Student: The target is a DUF1858 domain-containing protein: MKNTITKDMTFGELVQKYPTAAQVLALYGLHCIGCHIGIYETIEQGSKAHGLTDTQIKEMLEKLNQAV

The starting nanobody is: DVQLVESGGGLVQPGGSLRLSCAASGRIDSNTVIGWFRQAPGKEREFVVAILEIGVTKDAVSLEGRFTISRDNAKNTVYLQINSLRPEDTAVYYCASIDVSEFPSSIRRGHAAYWGQGTLVTVSS

Backbone model:
């Protein structure tokens, strides 16, 4: 089981290391990294700020790890 | 622009399976989500499942994993496998092309850049 991407990683780290991550983030409404979503926010922080539930965050992290 | 042609709809018995196809022509790239929606008589169009260019998928929560999307990049075709069919799955199934930037608002509004004509799936009782 891959666990390369965790909820504690920042959006900046995520998209810098894994360019395809932006496509997955978009499925969950997380657009415009660096404008509406702070690059220093963790995945958990930014996702909750945009209304994602813990279940959706878990699902999103699974999809992110499938993509890398 | 993009054209989408669905096929594979028909009459099936409860518990059966069916595979729908969506043949795409035109440009499909990393900015595009291909998805399936359905509309039962008298109801609003609802999201079923979507797939990214990179093969990552997202399902509607209410469908209990019975719907599986896949794609064949060589044929520019997306498939929807529907298993354990129930009478409530009776609907017109639409293939849709959605800009990534509009997802998931497009789910709530039933809005896409391009739609196919739809293919009817009827599950007999």
């Amino acid at each position: 089981m891959k666990n390369t991407i965790t909820k504690d990683m920042t959006f900046g780290e995520l998209v810098q290391k894994y360019p395809t991550a932006a496509q997955v983030l978009a499925l969950y409404g997380l657009h415009c990294i660096g404008c509406h979503i702070g690059i220093y926010e963790t995945i958990e922080q930014g996702s909750k700020a945009h209304g994602l539930t813990d279940t959706q965050i878990k699902e999103m992290l699974e999809k992110l790890n499938q993509a890398v | 622009d993009v054209q989408l042609v669905e096929s594979g709809g028909g009459l099936v018995q409860p518990g059966g399976s069916l595979r729908l196809s969506c043949a795409a022509s035109g440009r499909i790239d990393s900015n595009t989500v291909i998805g399936w929606f359905r509309q039962a008589p008298g109801k609003e169009r609802e999201f079923v499942v979507a797939i990214l260019e990179i093969g990552v998928t997202k399902d509607a929560v209410s469908l209990e994993g019975r719907f599986t999307i896949s794609r064949d990049n060589a044929k520019n075709t997306v498939y929807l496998q529907i298993n354990s069919l129930r009478p409530e799955d009776t609907a017109v199934y639409y293939c849709a092309s959605i800009d990534v930037s509009e997802f998931p608002s497009s789910i709530r509004r039933g809005h896409a850049a391009y739609w196919g004509q739809g293919t009817l799936v009827t599950v007999s009782s």

Tutor: Every structure and binding outcome here is computed, not measured.

Student: With each chain numbered sequentially, assess whether the binder swaps Val56→Arg/Lys58→Tyr/Pro104→Phe damage binding.

Tutor: They do; predicted binding suffers. CDR2 has its positive charge moved, and both it and CDR3 gain an aromatic ring. Neither design has a reliable pose, so contacts cannot explain the drop. The starting design remains the current lead.

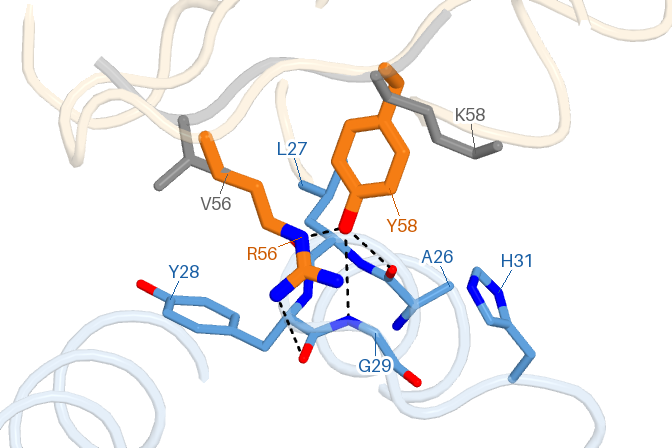
Val56→Arg/Lys58→Tyr near target Leu27, Tyr28 and His31, with the old binder laid onto the new pose, old side chains gray, new ones orange and target residues blue. In every panel, a dashed line is a polar contact in that particular model; the text goes by what most predictions agree on, which may be fewer bonds.

Student: How would binding shift with Lys58→Val/Val100→His/Phe103→Thr?

Tutor: It would likely weaken, by the prediction. CDR2 loses a charge and two hydrophobic CDR3 residues turn polar, but without a dependable pose the cause is unclear.

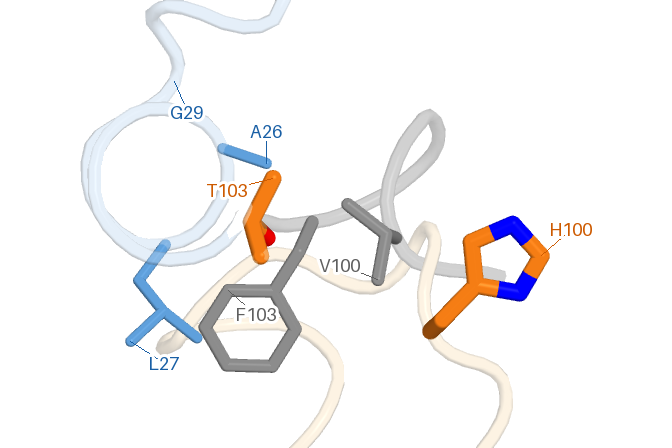
Phe103→Thr/Val100→His near target Ala26, Leu27 and Gly29.

Student: Rank Ser30→Glu against the current lead: which binds more strongly?

Tutor: Neither; they are predicted to be about equivalent. A negative charge in CDR1 leaves the binder's placement uncertain, and the swap is not kept.

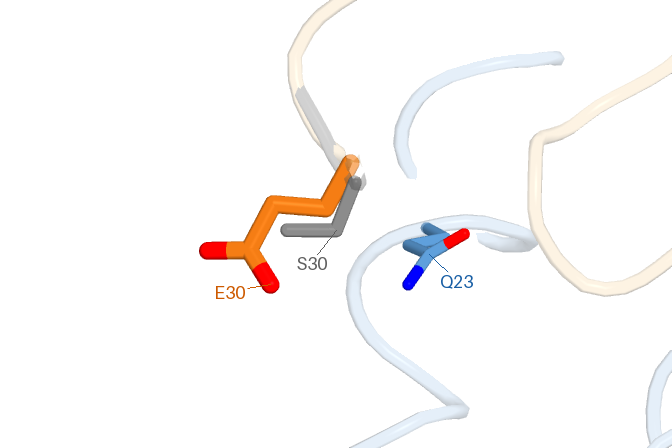
Ser30→Glu beside target Gln23.

Student: Does Pro104→Ile hurt binding?

Tutor: No, it is predicted to help. Where the proline design has no settled pose, Ile104 in CDR3 rests against target Tyr28 and Gly29, at the junction of a helix and a loop. Isoleucine offers a branched hydrophobic surface and lifts proline's backbone restriction, and either could explain the gain. This candidate becomes the current lead.

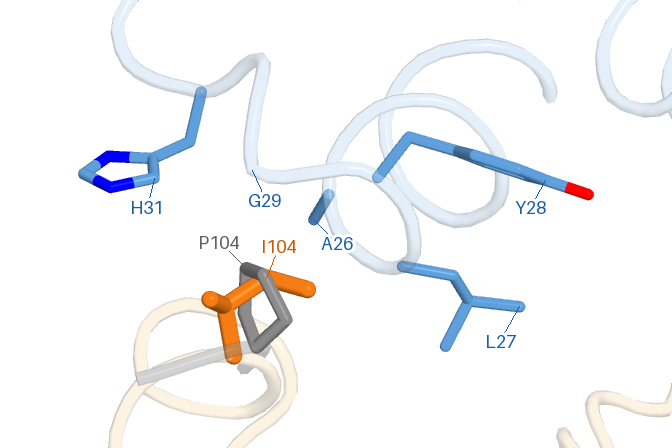
Pro104→Ile near target Leu27, Tyr28 and Gly29.

Student: Would Ser30→Lys hurt the binder's grip?

Tutor: No, binding is expected to hold steady. Serine and lysine alike only graze target Gln23, so the added charge seems to find no partner. The current lead keeps serine.

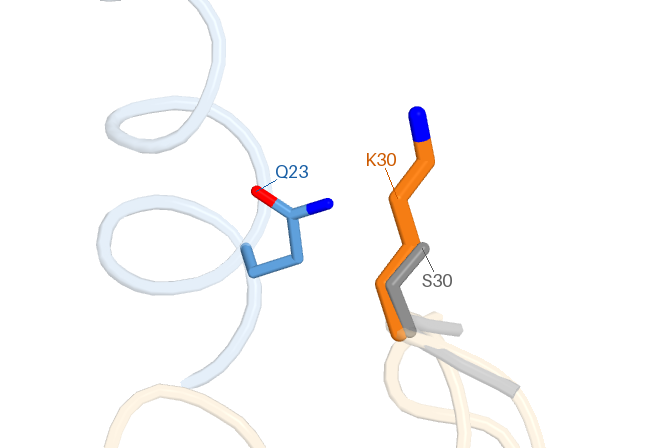
Ser30→Lys beside target Gln23.

Student: Does Leu52→Val/Lys58→Arg/Ile104→Val render the binder less effective?

Tutor: No, more effective in the model. Binder Val52 keeps leucine's contacts with target Gln23 and Leu27 but gives up Val24. Binder Lys58 lies against target Tyr28 and forms a salt bridge with Glu59; arginine loses that bridge, keeps Tyr28, and both packs against Leu27 and hydrogen-bonds to its backbone. Binder Val104 meets the same residues as isoleucine.

Elsewhere, binder Glu53 gains backbone and side-chain hydrogen bonds to target Gln23, and binder Ser30 settles against it too. The smaller residue at 52 may let CDR2 sit closer, though no swap is isolated. All three carry forward.

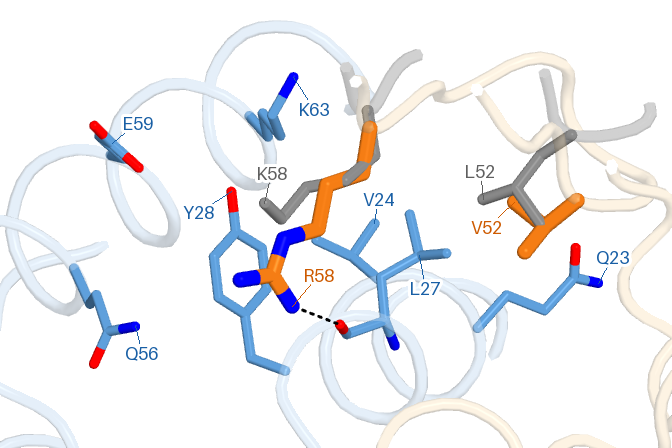
Lys58→Arg/Leu52→Val near target Gln23, Leu27, Tyr28 and Glu59.

Student: Assess whether Arg58→Ser damages binding.

Tutor: It doesn't; predicted binding is stable. Serine still touches target Leu27 but loses the hydrogen bond to its backbone and the contact with Tyr28. That suggests arginine's extra contacts add little overall, although it stays in the current lead.

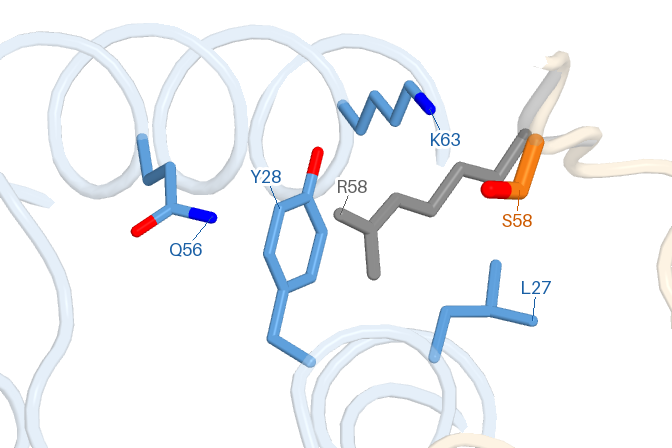
Arg58→Ser near target Leu27 and Tyr28.

Student: How would binding shift if the binder took on Glu53→Gln/Val100→Phe/Phe103→Met?

Tutor: It would probably strengthen, according to the model. Binder Gln53 keeps the hydrogen bonds to target Gln23 without glutamate's charge. At binder position 100, valine reaches only target Ala26, whereas phenylalanine also covers Gln23. At 103, phenylalanine meets target Leu27, whereas flexible methionine spans Ala26 and Leu27.

Fuller coverage of this helix plausibly outweighs the costs: binder Ser30 stops packing against target Gln23, binder Ser101 loses a backbone hydrogen bond to target His31, and binder Asp59 nears the similarly negative target Glu59. The swaps share the credit and enter the current lead together.

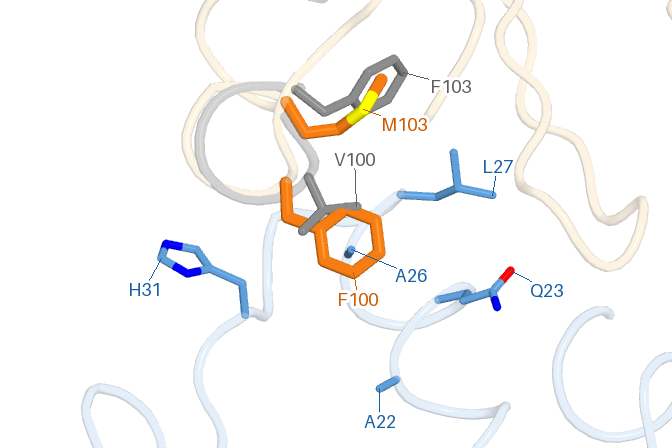
Val100→Phe/Phe103→Met near target Gln23, Ala26 and Leu27.

Student: Rank Gln53→His/Val56→Gln/Arg58→Phe against the current lead.

Tutor: The current lead is predicted to bind far more strongly. The candidate sits differently, and its His53 has no steady partner in place of the bonds to target Gln23. Binder residue 56 leaves target Val24, Leu27 and Lys63 to hydrogen-bond with Leu30 and His31. Binder residue 58 moves from target Leu27 and Tyr28 to a patch including Phe11, Val15 and Ile37. These new contacts apparently cannot replace the old.

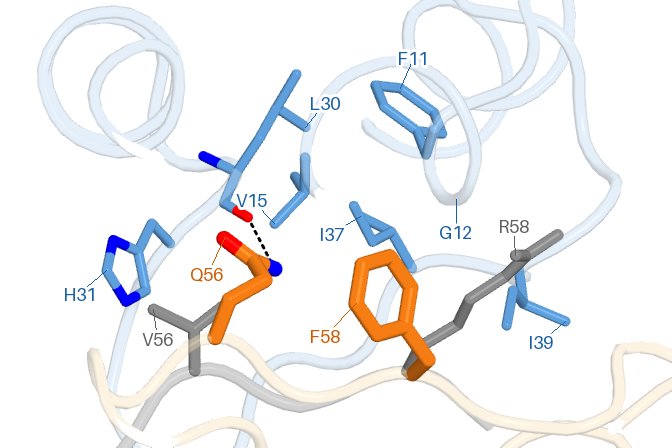
Arg58→Phe/Val56→Gln near target Phe11, His31 and Ile37, with the old binder laid onto the new pose.

Student: Does Thr57→Ser/Arg58→His/Phe100→Tyr hurt binding?

Tutor: Yes, predicted binding falls sharply, and no reliable pose remains. In the current lead, Thr57's backbone bonds to target Lys63, Arg58 lies on target Leu27 and Tyr28, and Phe100 covers target Gln23 and Ala26. Tyrosine's hydroxyl might be hard to accommodate there, but the other swaps could equally be responsible.

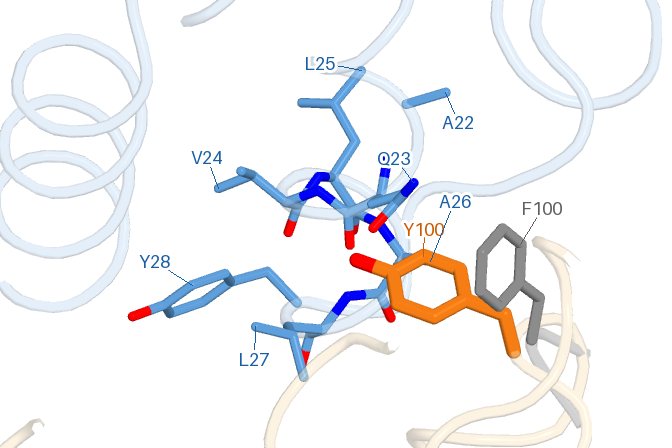
Phe100→Tyr near target Gln23 and Ala26, with the candidate laid onto the earlier design's pose.

Student: Would Met103→Leu hurt the binder's grip?

Tutor: Yes, it is expected to weaken binding greatly. Methionine touches target Ala26 and Leu27, while leucine retains only Leu27. Both are hydrophobic and similar in size, so this lone swap points to shape: a longer, unbranched chain seems able to reach the small alanine where a forked one cannot.

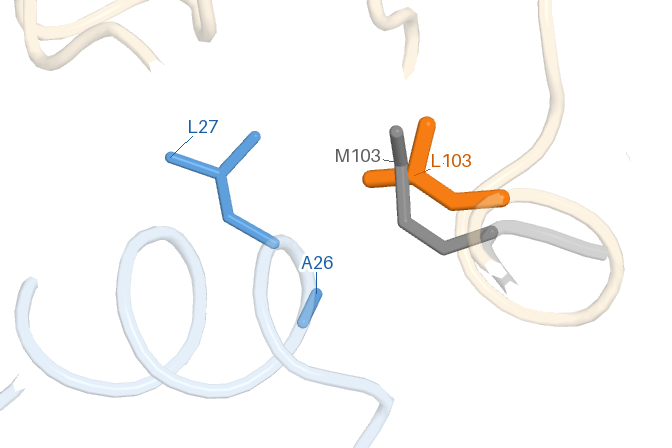
Met103→Leu beside target Ala26 and Leu27.

Student: Does Thr57→Ala/Arg58→Phe/Met103→Phe make the binder less effective?

Tutor: Yes, far less effective in the prediction, and its pose changes. Binder residue 57 trades target Lys63 for His36 and a backbone bond with Ile37. Binder residue 58 leaves target Leu27 and Tyr28 for Val15, Leu25, Ile37 and Ile39, while binder residue 103 leaves target Ala26 and Leu27 for Val15, Gln16 and Ile39. Both candidates carrying Phe58 relocate, hinting that this ring favors another hydrophobic patch.

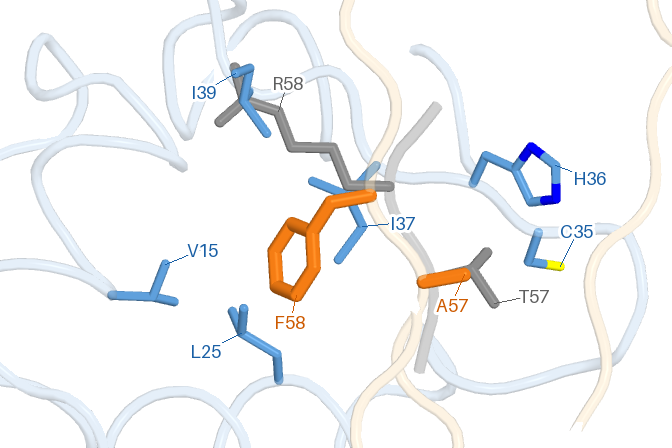
Arg58→Phe/Thr57→Ala near target Val15, His36 and Ile37, with the old binder laid onto the new pose.

Student: Assess whether Val52→Leu/Ile54→Ser/Met103→Gly damages binding.

Tutor: It does; computed binding suffers badly, and the placement becomes uncertain. The current lead's Ile54 rests on target Thr20 and Gln23, and its Val52 on target Gln23 and Leu27. Serine shrinks that hydrophobic surface, leucine adds bulk, and glycine removes the side chain spanning target Ala26 and Leu27. Lost packing is a plausible cause.

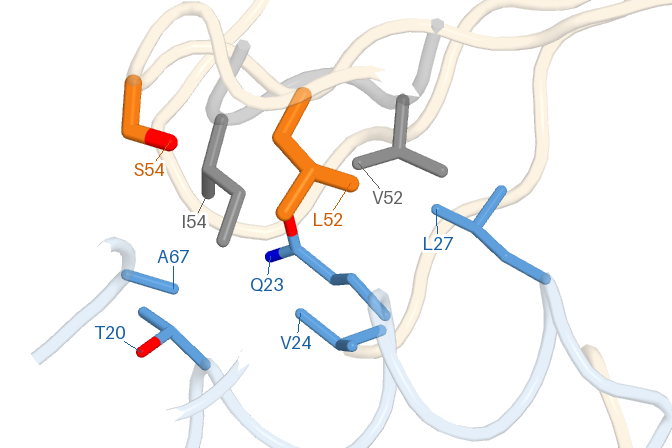
Val52→Leu/Ile54→Ser near target Thr20, Gln23 and Leu27.

Student: How would binding shift with Ile54→Leu/Arg58→Trp/Ile107→Ala?

Tutor: It would likely weaken a great deal, and the model finds no trustworthy pose. Leucine changes the branching next to target Thr20 and Gln23, tryptophan puts a bulky ring where arginine meets target Leu27 and Tyr28, and alanine trims a residue that only brushes Leu27. Their effects cannot be separated.

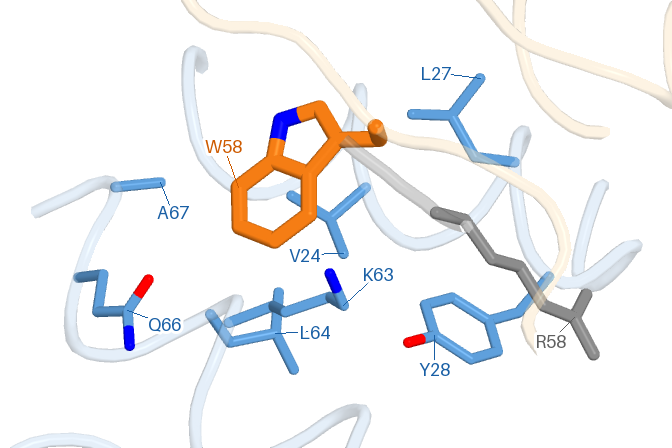
Arg58→Trp near target Leu27, Tyr28 and Lys63.

Student: Which binds more strongly, Ile54→Val/Phe100→Met/Ile107→Arg or the current lead?

Tutor: The current lead, by a wide predicted margin. Valine shortens the side chain facing target Thr20 and Gln23, methionine replaces the ring over Gln23 and Ala26, and arginine brings charge to the fringe of target Leu27. Any of these might disturb packing, but the candidate's pose is too uncertain to tell.

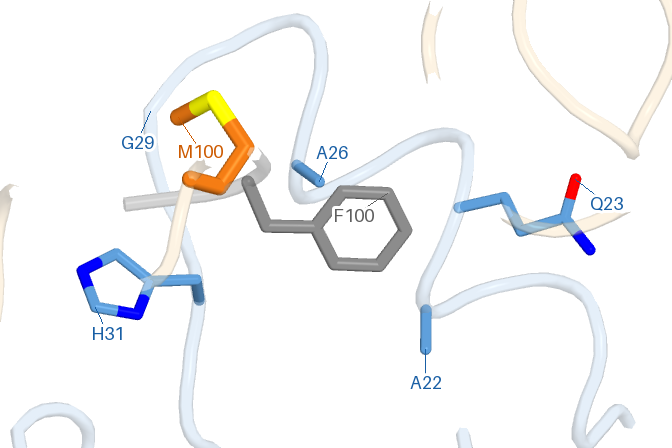
Phe100→Met near target Gln23 and Ala26, with the candidate laid onto the earlier design's pose.

Student: Does Arg58→Tyr/Phe100→His/Ser101→Gln hurt binding?

Tutor: Yes, severely in the model. Binder Tyr58 still lies against target Leu27 and Tyr28 but lacks arginine's hydrogen bond. Binder His100 keeps target Ala26 and loses Gln23, while binder Gln101 presses on target His31, which serine hardly reaches. Since Arg58→Ser sheds the same bond harmlessly in an earlier design, suspicion leans toward the CDR3 swaps or tyrosine's bulk.

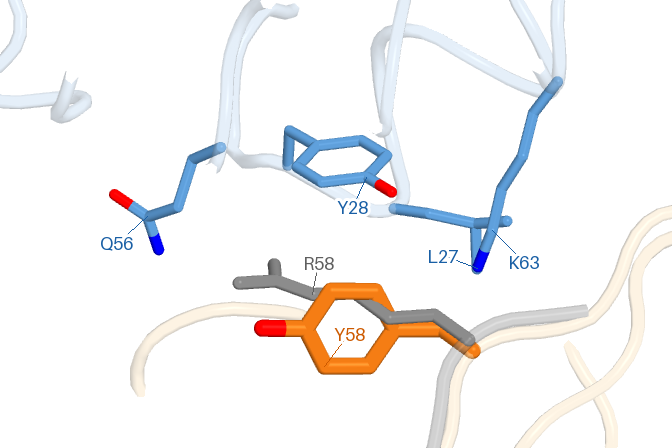
Arg58→Tyr near target Leu27 and Tyr28.

Student: Would Ile54→Pro/Phe100→Arg/Val104→Ile hurt the binder's grip?

Tutor: Yes, predicted binding is much weaker, with no dependable pose. Binder Ile54 hydrogen-bonds to target Gln23 through its backbone, which proline, rigid and lacking an amide hydrogen, could disrupt. Arginine also puts charge where phenylalanine covers target Ala26. Binder Val104 by now only skims target Gly29, and isoleucine serves there in an earlier lead, so that swap seems less suspect.

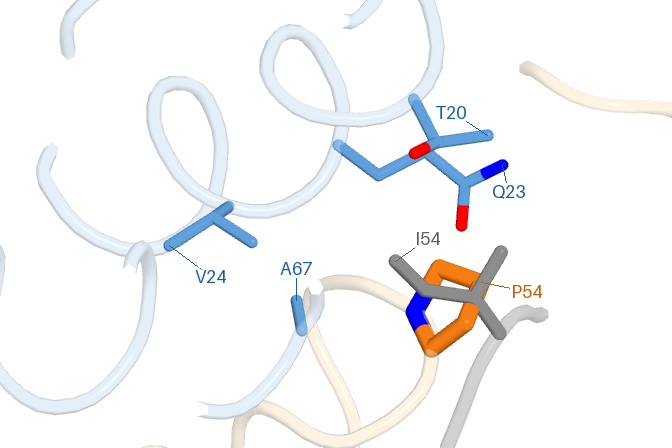
Ile54→Pro near target Thr20 and Gln23, with the candidate laid onto the earlier design's pose.

Student: Does Val52→Leu/Gln53→Trp/Phe100→Ala render the binder less effective?

Tutor: Yes, much less effective as modelled, and it cannot be placed reliably. All three original residues touch target Gln23. Leucine and tryptophan add bulk, glutamine's hydrogen-bonding amide disappears, and alanine lacks phenylalanine's reach, so the fit around Gln23 may fail from several sides.

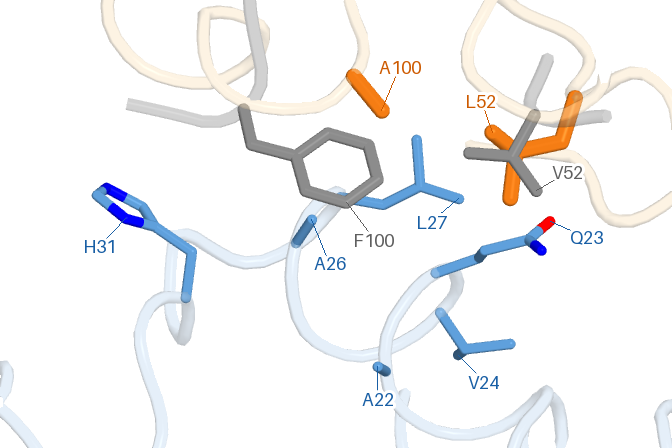
Val52→Leu/Phe100→Ala near target Gln23, Ala26 and Leu27.

Student: Assess whether Arg58→Thr/Phe100→Leu/Ser101→Lys damages binding.

Tutor: It does; predicted binding suffers heavily. Binder Thr58 touches target Leu27 but loses the hydrogen bond and Tyr28. Binder Leu100 retains target Gln23 and Ala26, binder Lys101 leans on target His31 more than serine does, and binder Val104 regains target Tyr28. However, binder Val56 slips off target Leu27 and binder Met103 off target Ala26. The latter echoes Met103→Leu and may matter more than the relief of separating binder Asp59 from target Glu59.

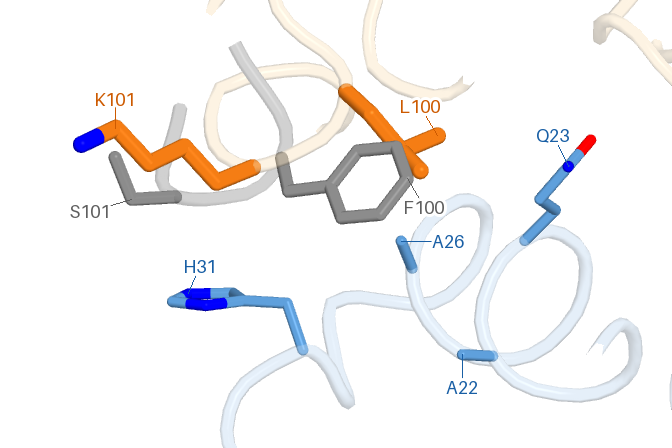
Phe100→Leu/Ser101→Lys near target Gln23, Ala26 and His31.

Student: Which design comes out best overall?

Tutor: The current lead, carrying Leu52→Val/Glu53→Gln/Lys58→Arg/Val100→Phe/Phe103→Met/Pro104→Val. It is predicted to bind far better than the start, with moderate confidence in its interface.

Its sequence is: DVQLVESGGGLVQPGGSLRLSCAASGRIDSNTVIGWFRQAPGKEREFVVAIVQIGVTRDAVSLEGRFTISRDNAKNTVYLQINSLRPEDTAVYYCASIDFSEMVSSIRRGHAAYWGQGTLVTVSS

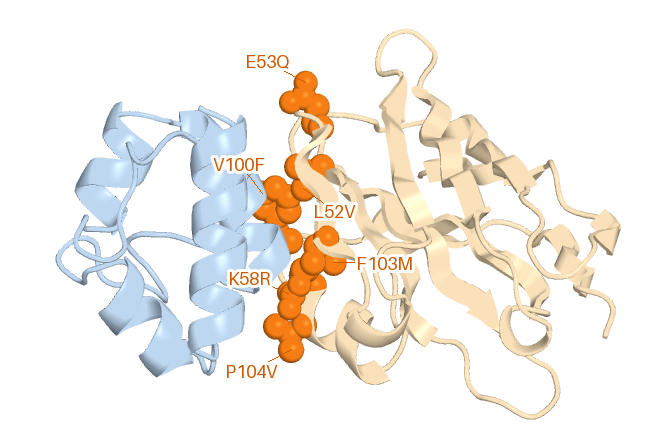
The whole final complex, with the target pale blue, the binder pale orange and side chains that differ from the start as orange spheres.

Student: What does this target want from a binder?

Tutor: The predictions favor close coverage of the target helix bearing Gln23, Ala26 and Leu27. Target Gln23 takes hydrogen bonds from the binder's Gln53 side chain and the backbones of Ser30, Gln53 and Ile54. Around them, the binder's branched hydrophobic Val52, Ile54 and Val56 cover target Thr20, Gln23, Val24 and Leu27, while binder Thr57's backbone holds target Lys63.

In CDR3, they favor phenylalanine at 100 and unbranched methionine at 103, both reaching target Ala26, with isoleucine or valine rather than proline at 104. Single swaps support the choices of methionine over leucine and isoleucine over proline; most other preferences rest on grouped swaps. In earlier leads, binder position 30 tolerates lysine and 58 tolerates serine.

The predictions argue against leucine at 103 and, less conclusively, against aromatic rings at 58 or replacing Ile54 or Phe100. On this surface, side-chain shape appears to matter as well as hydrophobicity.